Side-chain replacements in a nanobody directed at a baseplate assembly protein

This site on a baseplate assembly protein from Pseudomonadota poses a mixed chemical problem. A strand with exposed backbone groups lies beside a helical region, and hydrophobic side chains sit close to charged ones, so a binder has to cover nonpolar surface without leaving buried polar groups unpaired.

Target sequence: MKLDIDIEHRRFTLEVPNDVVAGADDFFAKMDEDMAAGWQMSRRYVEHPDRLQRCQIAADRLLTSLHSGNESLTLMMAGYILSRLPDVSRVEIDTNGEMFNTRFVLASGQILAESDGDND

Starting nanobody (VHH) sequence: EVQLVESGGGVVQPGGSLRLSCAASGFTISGYSMYWYRQAAGIERELIARIFGTGAKLYVDSVKGRFTISRDNSENTMYLQMNSLRAEDTGLYYCAAYRMSKRPGDGFDYWGQGTLVTVSS

Co-folded model of the target and the binder:
């Protein structure tokens, strides 16, 4: 599986082995449960992050893990995004302290920025 | 003694291919994230590829689809297969190793000496 990652006008391609993503369903479900209890998203507390917001949270953790070199966290955050947005091709990660600005680009070219309350 | 030794550089025409090797001694690469960097004359070193302990791979966009990073833990060696080479790929290629449990910001544990790749028409 592949995910393009755009950070400060630099673009990277992360290639994740399919069996890493396929074997992580319980971990991703646990992430959904943890975020469903509410999450501090940058300057706002969000009581019930929707699917797009959960992926924005994961993208922020992906950014942190790339800087820290945390290999396991990098793969799990990328895997989460790929699992929850199966048509995603690229993530444009916000680095200005506002994770709501993180955008997802689908293989179609459609940009997910805000949703009308998509269900999981 | 700990060493990373790059090899496989040389002179090649545009559109050609080279395979670089990074042989490690004095430590085992299986516990490390392994990296290829490139430095053109007058420019800072740039990351071009990373291979994770799990076999996951990361590429900068300029080499995506042309370069393939790989590792063979039994040979204690990392590779970079470079296809469809272009003039802008000319530079000194370094491998580096970073211990996967190490704190960020401490710099790389080991660097190689570099191998020169020249793509000339």
């Amino acid at each position: 599986m592949k995910l393009d990652i755009d950070i400060e006008h630099r673009r990277f391609t992360l290639e994740v082995p399919n069996d890493v993503v396929a074997g992580a369903d319980d971990f991703f479900a646990k992430m959904d449960e943890d975020m469903a209890a509410g999450w501090q998203m940058s300057r706002r507390y969000v009581e019930h992050p929707d699917r797009l917001q959960r992926c924005q949270i994961a993208a922020d953790r992906l950014l942190t893990s790339l800087h820290s070199g945390n290999e396991s966290l990098t793969l799990m955050m990328a895997g989460y995004i790929l699992s929850r947005l199966p048509d995603v091709s690229r993530v444009e990660i916000d680095t200005n302290g506002e994770m709501f600005n993180t955008r997802f680009v689908l293989a179609s070219g459609q940009i997910l920025a805000e949703s009308d309350g998509d269900n999981d | 003694e700990v060493q990373l030794v790059e090899s496989g550089g040389g002179v090649v025409q545009p559109g050609g291919s080279l395979r670089l090797s990074c042989a490690a001694s004095g430590f085992t690469i299986s516990g490390y994230s392994m990296y290829w960097y490139r430095q053109a004359a007058g420019i800072e070193r740039e990351l071009i590829a990373r291979i994770f302990g799990t076999g996951a791979k990361l590429y900068v966009d300029s080499v995506k689809g042309r370069f393939t990073i790989s590792r063979d833990n039994s040979e204690n060696t990392m590779y970079l297969q470079m296809n469809s080479l272009r003039a802008e790929d000319t530079g000194l290629y370094y491998c580096a190793a970073y211990r996967m449990s190490k704190r960020p910001g401490d710099g790389f544990d080991y660097w190689g000496q570099g191998t020169l790749v020249t793509v000339s028409s």

All structures, and all judgments of whether binding strengthens, weakens or holds, are computed rather than measured. Residues are numbered sequentially along each chain, not by an antibody scheme. Every replacement is in the binder, and each variant is compared with the parent, the best design up to that point.

In the starting design, binder K57, Y59 and D61 pair backbone to backbone with target E15, T13 and R11, respectively. CDR2 also covers target F12, L14 and L75, while CDR3 meets target S68 and E71.

With F52Y/M100R, predicted affinity falls. In the parent, F52 in CDR2 rests against target L14, E71, T74 and L75, and M100 in CDR3 lies against target E71. Both replacements add polarity, but the variant cannot be placed reliably on the target, and neither can be blamed alone.

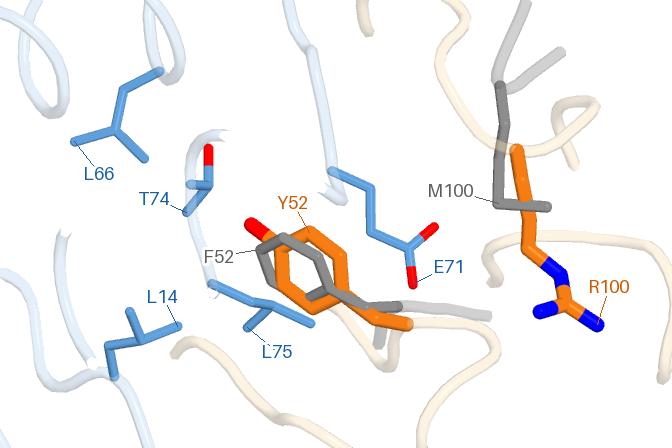
F52Y/M100R near target L14, L66, E71, T74 and L75, with old side chains gray, new ones orange and target residues blue. The close-ups each come from a single predicted structure, whose polar contacts are dashed; a bond that most other predictions lack is treated as absent in the text.

Y98R, in CDR3, greatly increases predicted affinity. The tyrosine only grazes target S68, whereas arginine hydrogen-bonds to that residue's backbone and lies against target G69. Binder R50 also gains a hydrogen bond to the backbone of target G69. The long, flexible side chain probably reaches this surface more easily than the rigid ring. This variant becomes the parent.

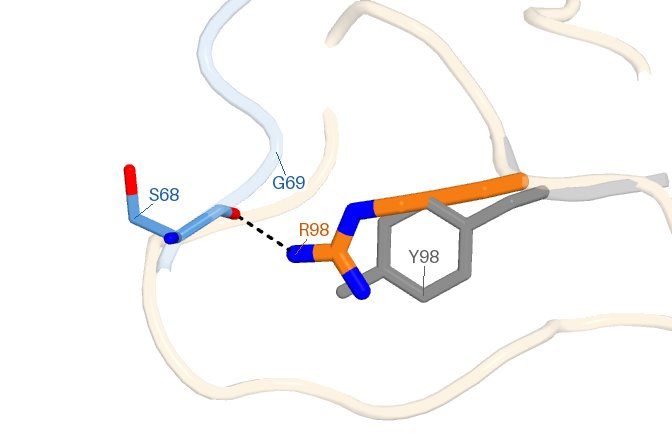
Y98R with target S68 and G69.

Predicted affinity falls sharply with S33R in CDR1. The serine donates a hydrogen bond to target E71, and the variant has no dependable bound model. Although arginine could in principle pair with glutamate, it is probably too large for this space.

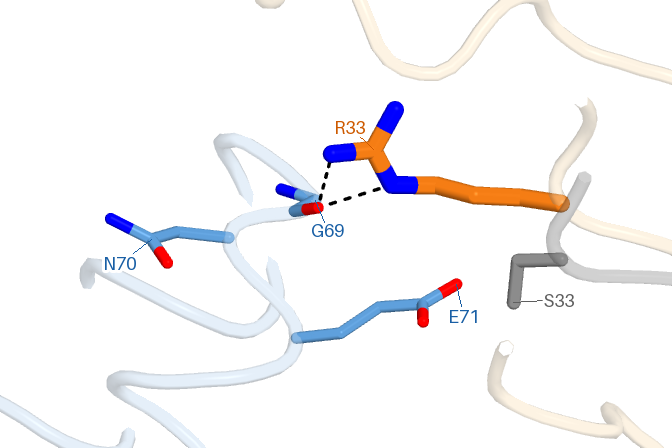
S33R with target G69, N70 and E71.

L58T, in CDR2, causes a large decrease in predicted affinity. Leucine covers target F12 and L14, two hydrophobic side chains on the same face of the strand. The variant's placement is uncertain, but the shorter, more polar threonine would be expected to fill this patch poorly.

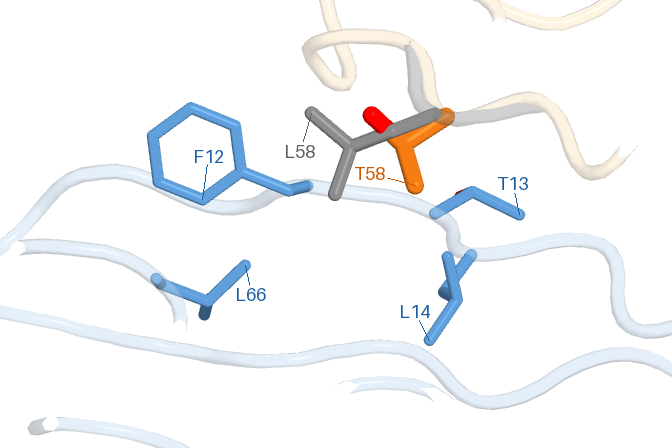
L58T, with the variant laid onto the parent's pose, beside target F12, T13, L14 and L66.

For G53T in CDR2, predicted affinity rises. Glycine offers target E71 only a backbone hydrogen bond. Threonine keeps that bond, adds one from its hydroxyl and presses against the glutamate, suggesting that a small donor fits well beside this carboxylate. G53T is carried forward.

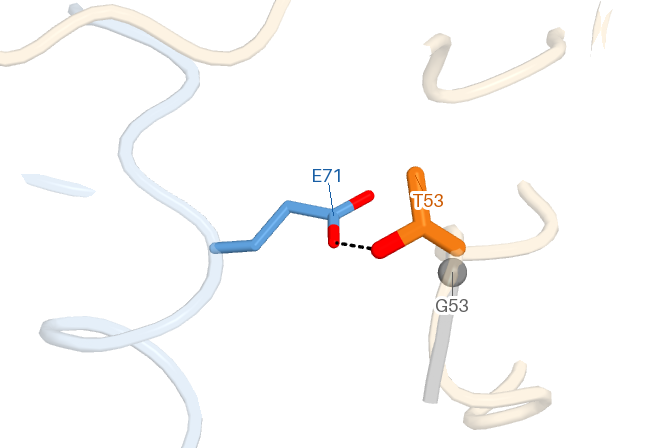
G53T with target E71.

The R50K/S101T variant shows a decrease in predicted affinity. In CDR2, the hydrogen bond from R50 to the backbone of target G69 disappears, and lysine finds no lasting partner. Binder R98 also stops packing against target G69. Position 101 in CDR3 remains peripheral, brushing target N70 before and target S68 and G69 after. Loss of the arginine is the likelier cause, although the pair does not isolate it.

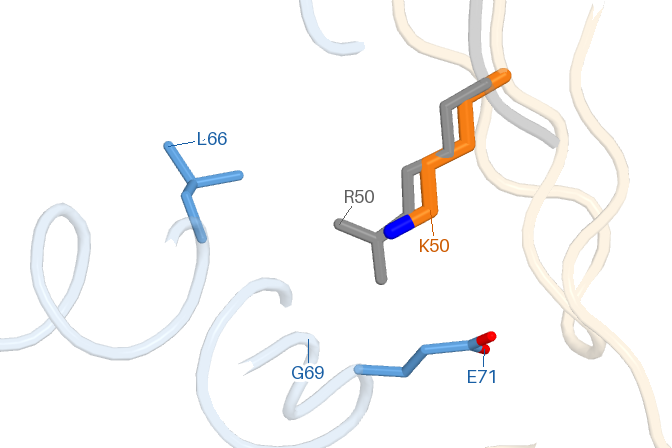
R50K with target L66, G69 and E71.

K57T, in CDR2, leaves predicted affinity essentially unchanged. Backbone pairing with target E15 survives, while packing against that glutamate is lost both here and at binder Y59. Position 57 therefore seems to act mainly through its backbone. The parent keeps lysine.

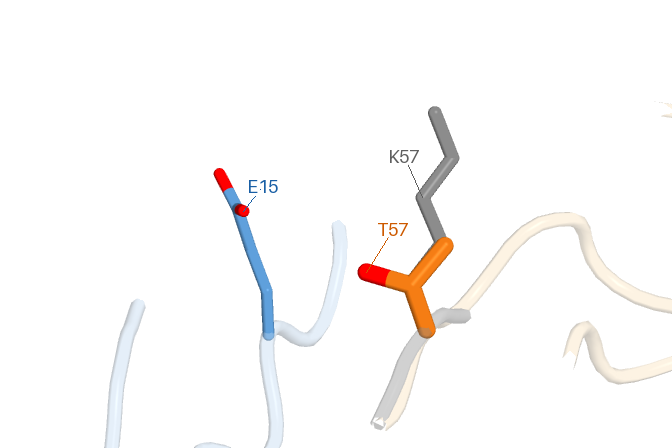
K57T with target E15.

With Y59F/M100V, predicted affinity increases. Phenylalanine in CDR2 retains the backbone pairing with target T13 and the contact with target E15, and valine lies against target E71 as methionine does. These unchanged contacts do not explain the gain, which cannot be assigned to either replacement. Both enter the parent.

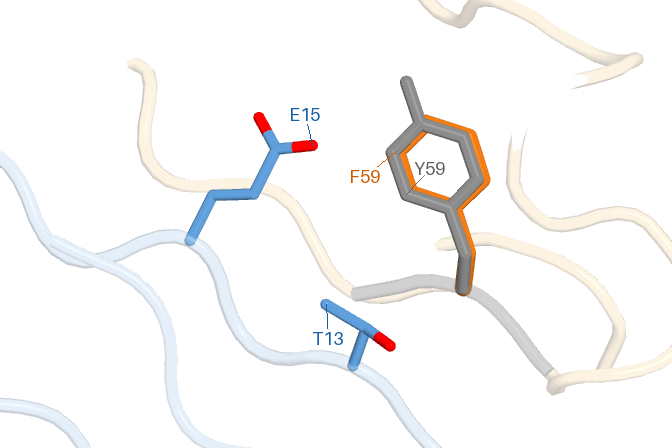
Y59F with target T13 and E15.

F52Y/R98Q brings a steep fall in predicted affinity. Tyrosine still meets target L14 and E71 but loses target T74 and L75, perhaps because its hydroxyl is hard to accommodate. Glutamine keeps neither the hydrogen bond to target S68 nor the packing against target G69. Either loss could contribute.

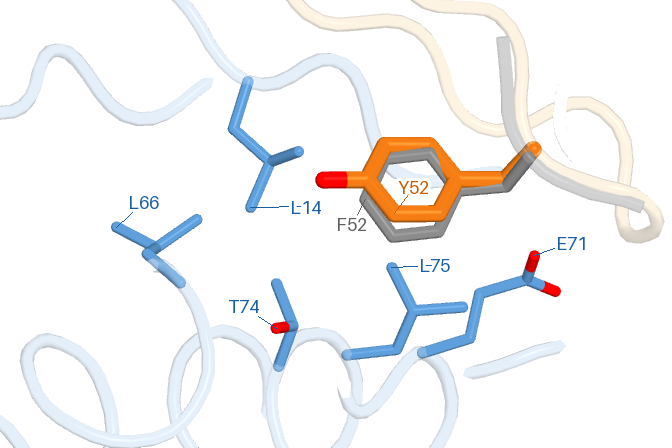
F52Y with target L14, L66, E71, T74 and L75.

Predicted affinity holds about level with V100P. Proline, another compact nonpolar residue, maintains the contact with target E71. Binder R98 gains a hydrogen bond to the backbone of target H67 without evident net benefit, and valine stays in the parent.

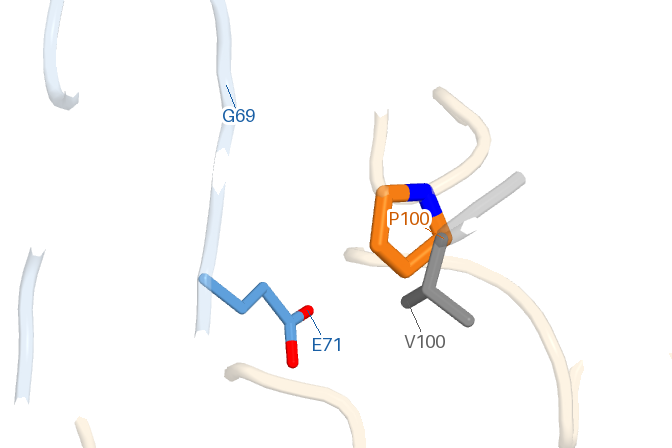
V100P with target G69 and E71.

With L58W, predicted affinity decreases greatly. Tryptophan keeps the contacts with target F12 and L14 and extends to target I5 and L66. However, the hydrogen bonds from binder S33 to target E71 and from binder R50 to target G69 are lost. The bulky ring probably shifts the binder, adding local contact at the expense of the wider fit.

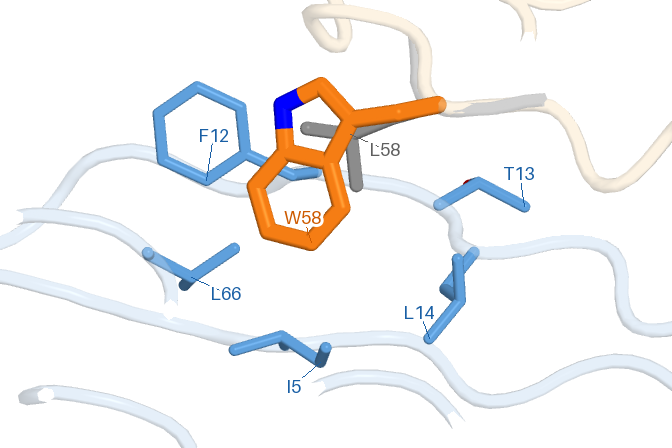
L58W with target I5, F12, T13, L14 and L66.

G105S, in CDR3, decreases predicted affinity. Glycine only skims target S68, and serine makes no persistent contact, so the contacts explain little. The loop may need a backbone conformation that glycine adopts more readily.

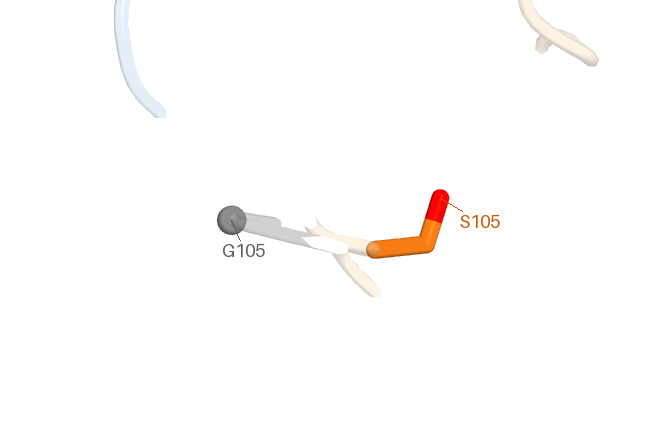
G105S, with the parent laid onto the variant's pose and no target residue close enough to draw.

For R50P, predicted affinity falls steeply. Proline cannot supply arginine's hydrogen bond to the backbone of target G69, and it may also distort the binder strand at the start of CDR2. No trustworthy model of the complex is available to separate these effects.

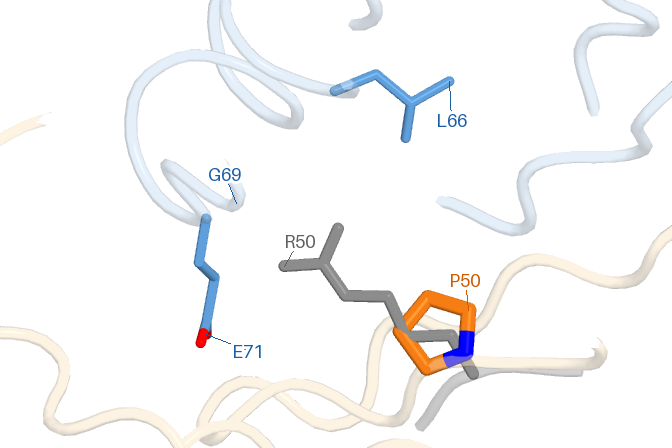
R50P with target L66, G69 and E71.

R98L makes little difference to predicted affinity. Leucine gives up the hydrogen bond to target S68 but still rests against target G69. This suggests that neither the charge nor the hydrogen bond is essential when the side chain packs well here. The parent retains arginine.

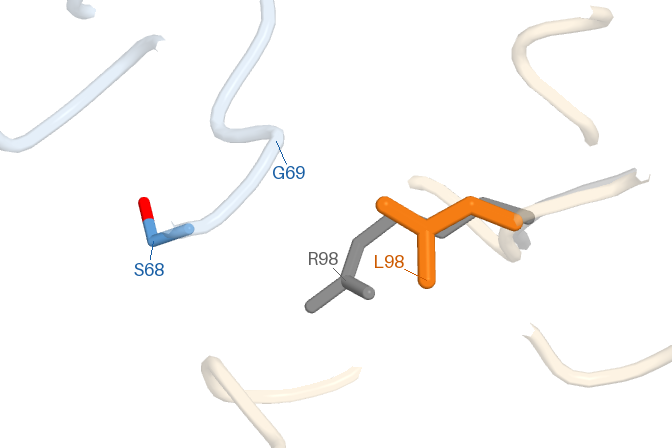
R98L with target S68 and G69.

Predicted affinity decreases with R98S. Serine loses hold of both target S68 and G69, and the bond from binder S33 to target E71 also disappears. A new contact between binder P104 and target S68 apparently fails to compensate. Set beside leucine, this result points to the value of reaching target G69.

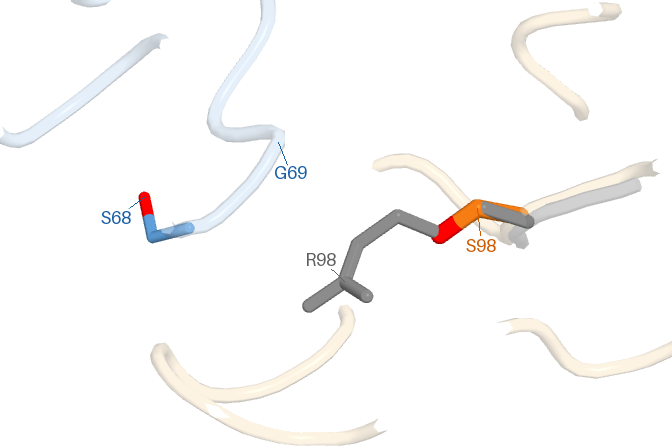
R98S with target S68 and G69.

With L58M, predicted affinity is roughly preserved. Methionine covers target F12 and L14 and also reaches target L66. Elsewhere, binder L47 gains contact with target F12, while binder T54 loses contact with target L75. A flexible hydrophobic residue of about leucine's size appears to be an even exchange, and the parent is unchanged.

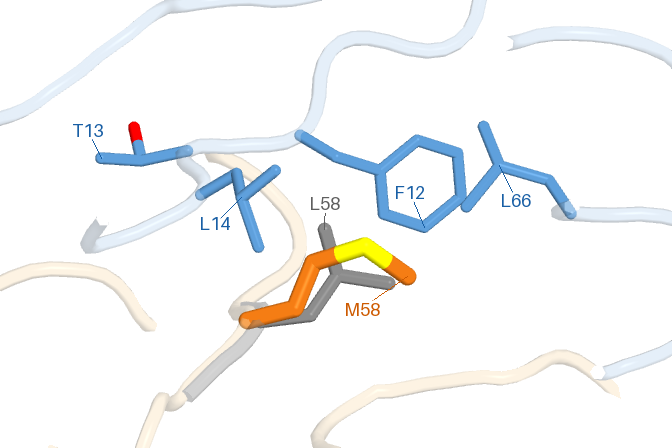
L58M with target F12, T13, L14 and L66.

The best design overall carries G53T/Y59F/Y98R/M100V. Its predicted affinity is far above that of the starting design, and its interface is modelled with confidence.

Final sequence: EVQLVESGGGVVQPGGSLRLSCAASGFTISGYSMYWYRQAAGIERELIARIFTTGAKLFVDSVKGRFTISRDNSENTMYLQMNSLRAEDTGLYYCAARRVSKRPGDGFDYWGQGTLVTVSS

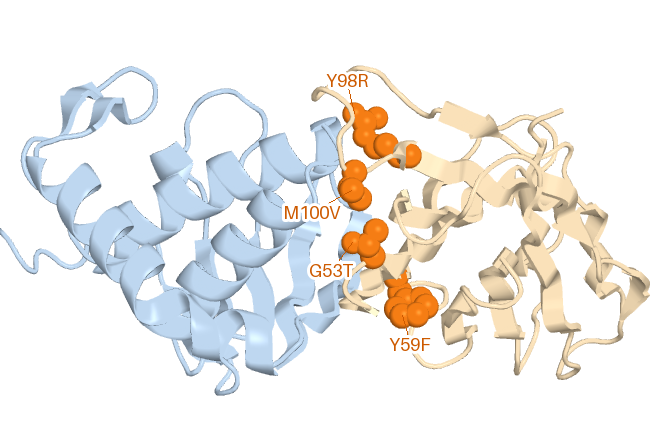
The whole final complex, with the target pale blue, the binder pale orange and the side chains that differ from the start as orange spheres.

Along the target strand, the predictions favor a binder that pairs its backbone through positions 57, 59 and 61 and places a medium-sized hydrophobic side chain, leucine or methionine, at 58 over target F12 and L14. Position 57 accepts lysine or threonine. In the final model, salt bridges from binder framework residues E46 and K64 reach target R10 and D4, respectively, although no variant tests them.

Around target E71, the predictions favor small hydroxyl donors, serine at binder position 33 and threonine at 53, with F52 covering the neighboring leucines. Valine or proline serves at 100, each assessed only alongside binder F59. Target G69 is best met by arginine at binder position 50, bonding to its backbone, and by arginine or leucine at 98, packing against it.

The predictions disfavor arginine at binder position 33, proline at 50, a small polar or very bulky residue at 58, a side chain at 98 that misses target G69, and serine in place of G105. Tyrosine at 52 and lysine at 50 are also suspect, though both appear only in paired replacements.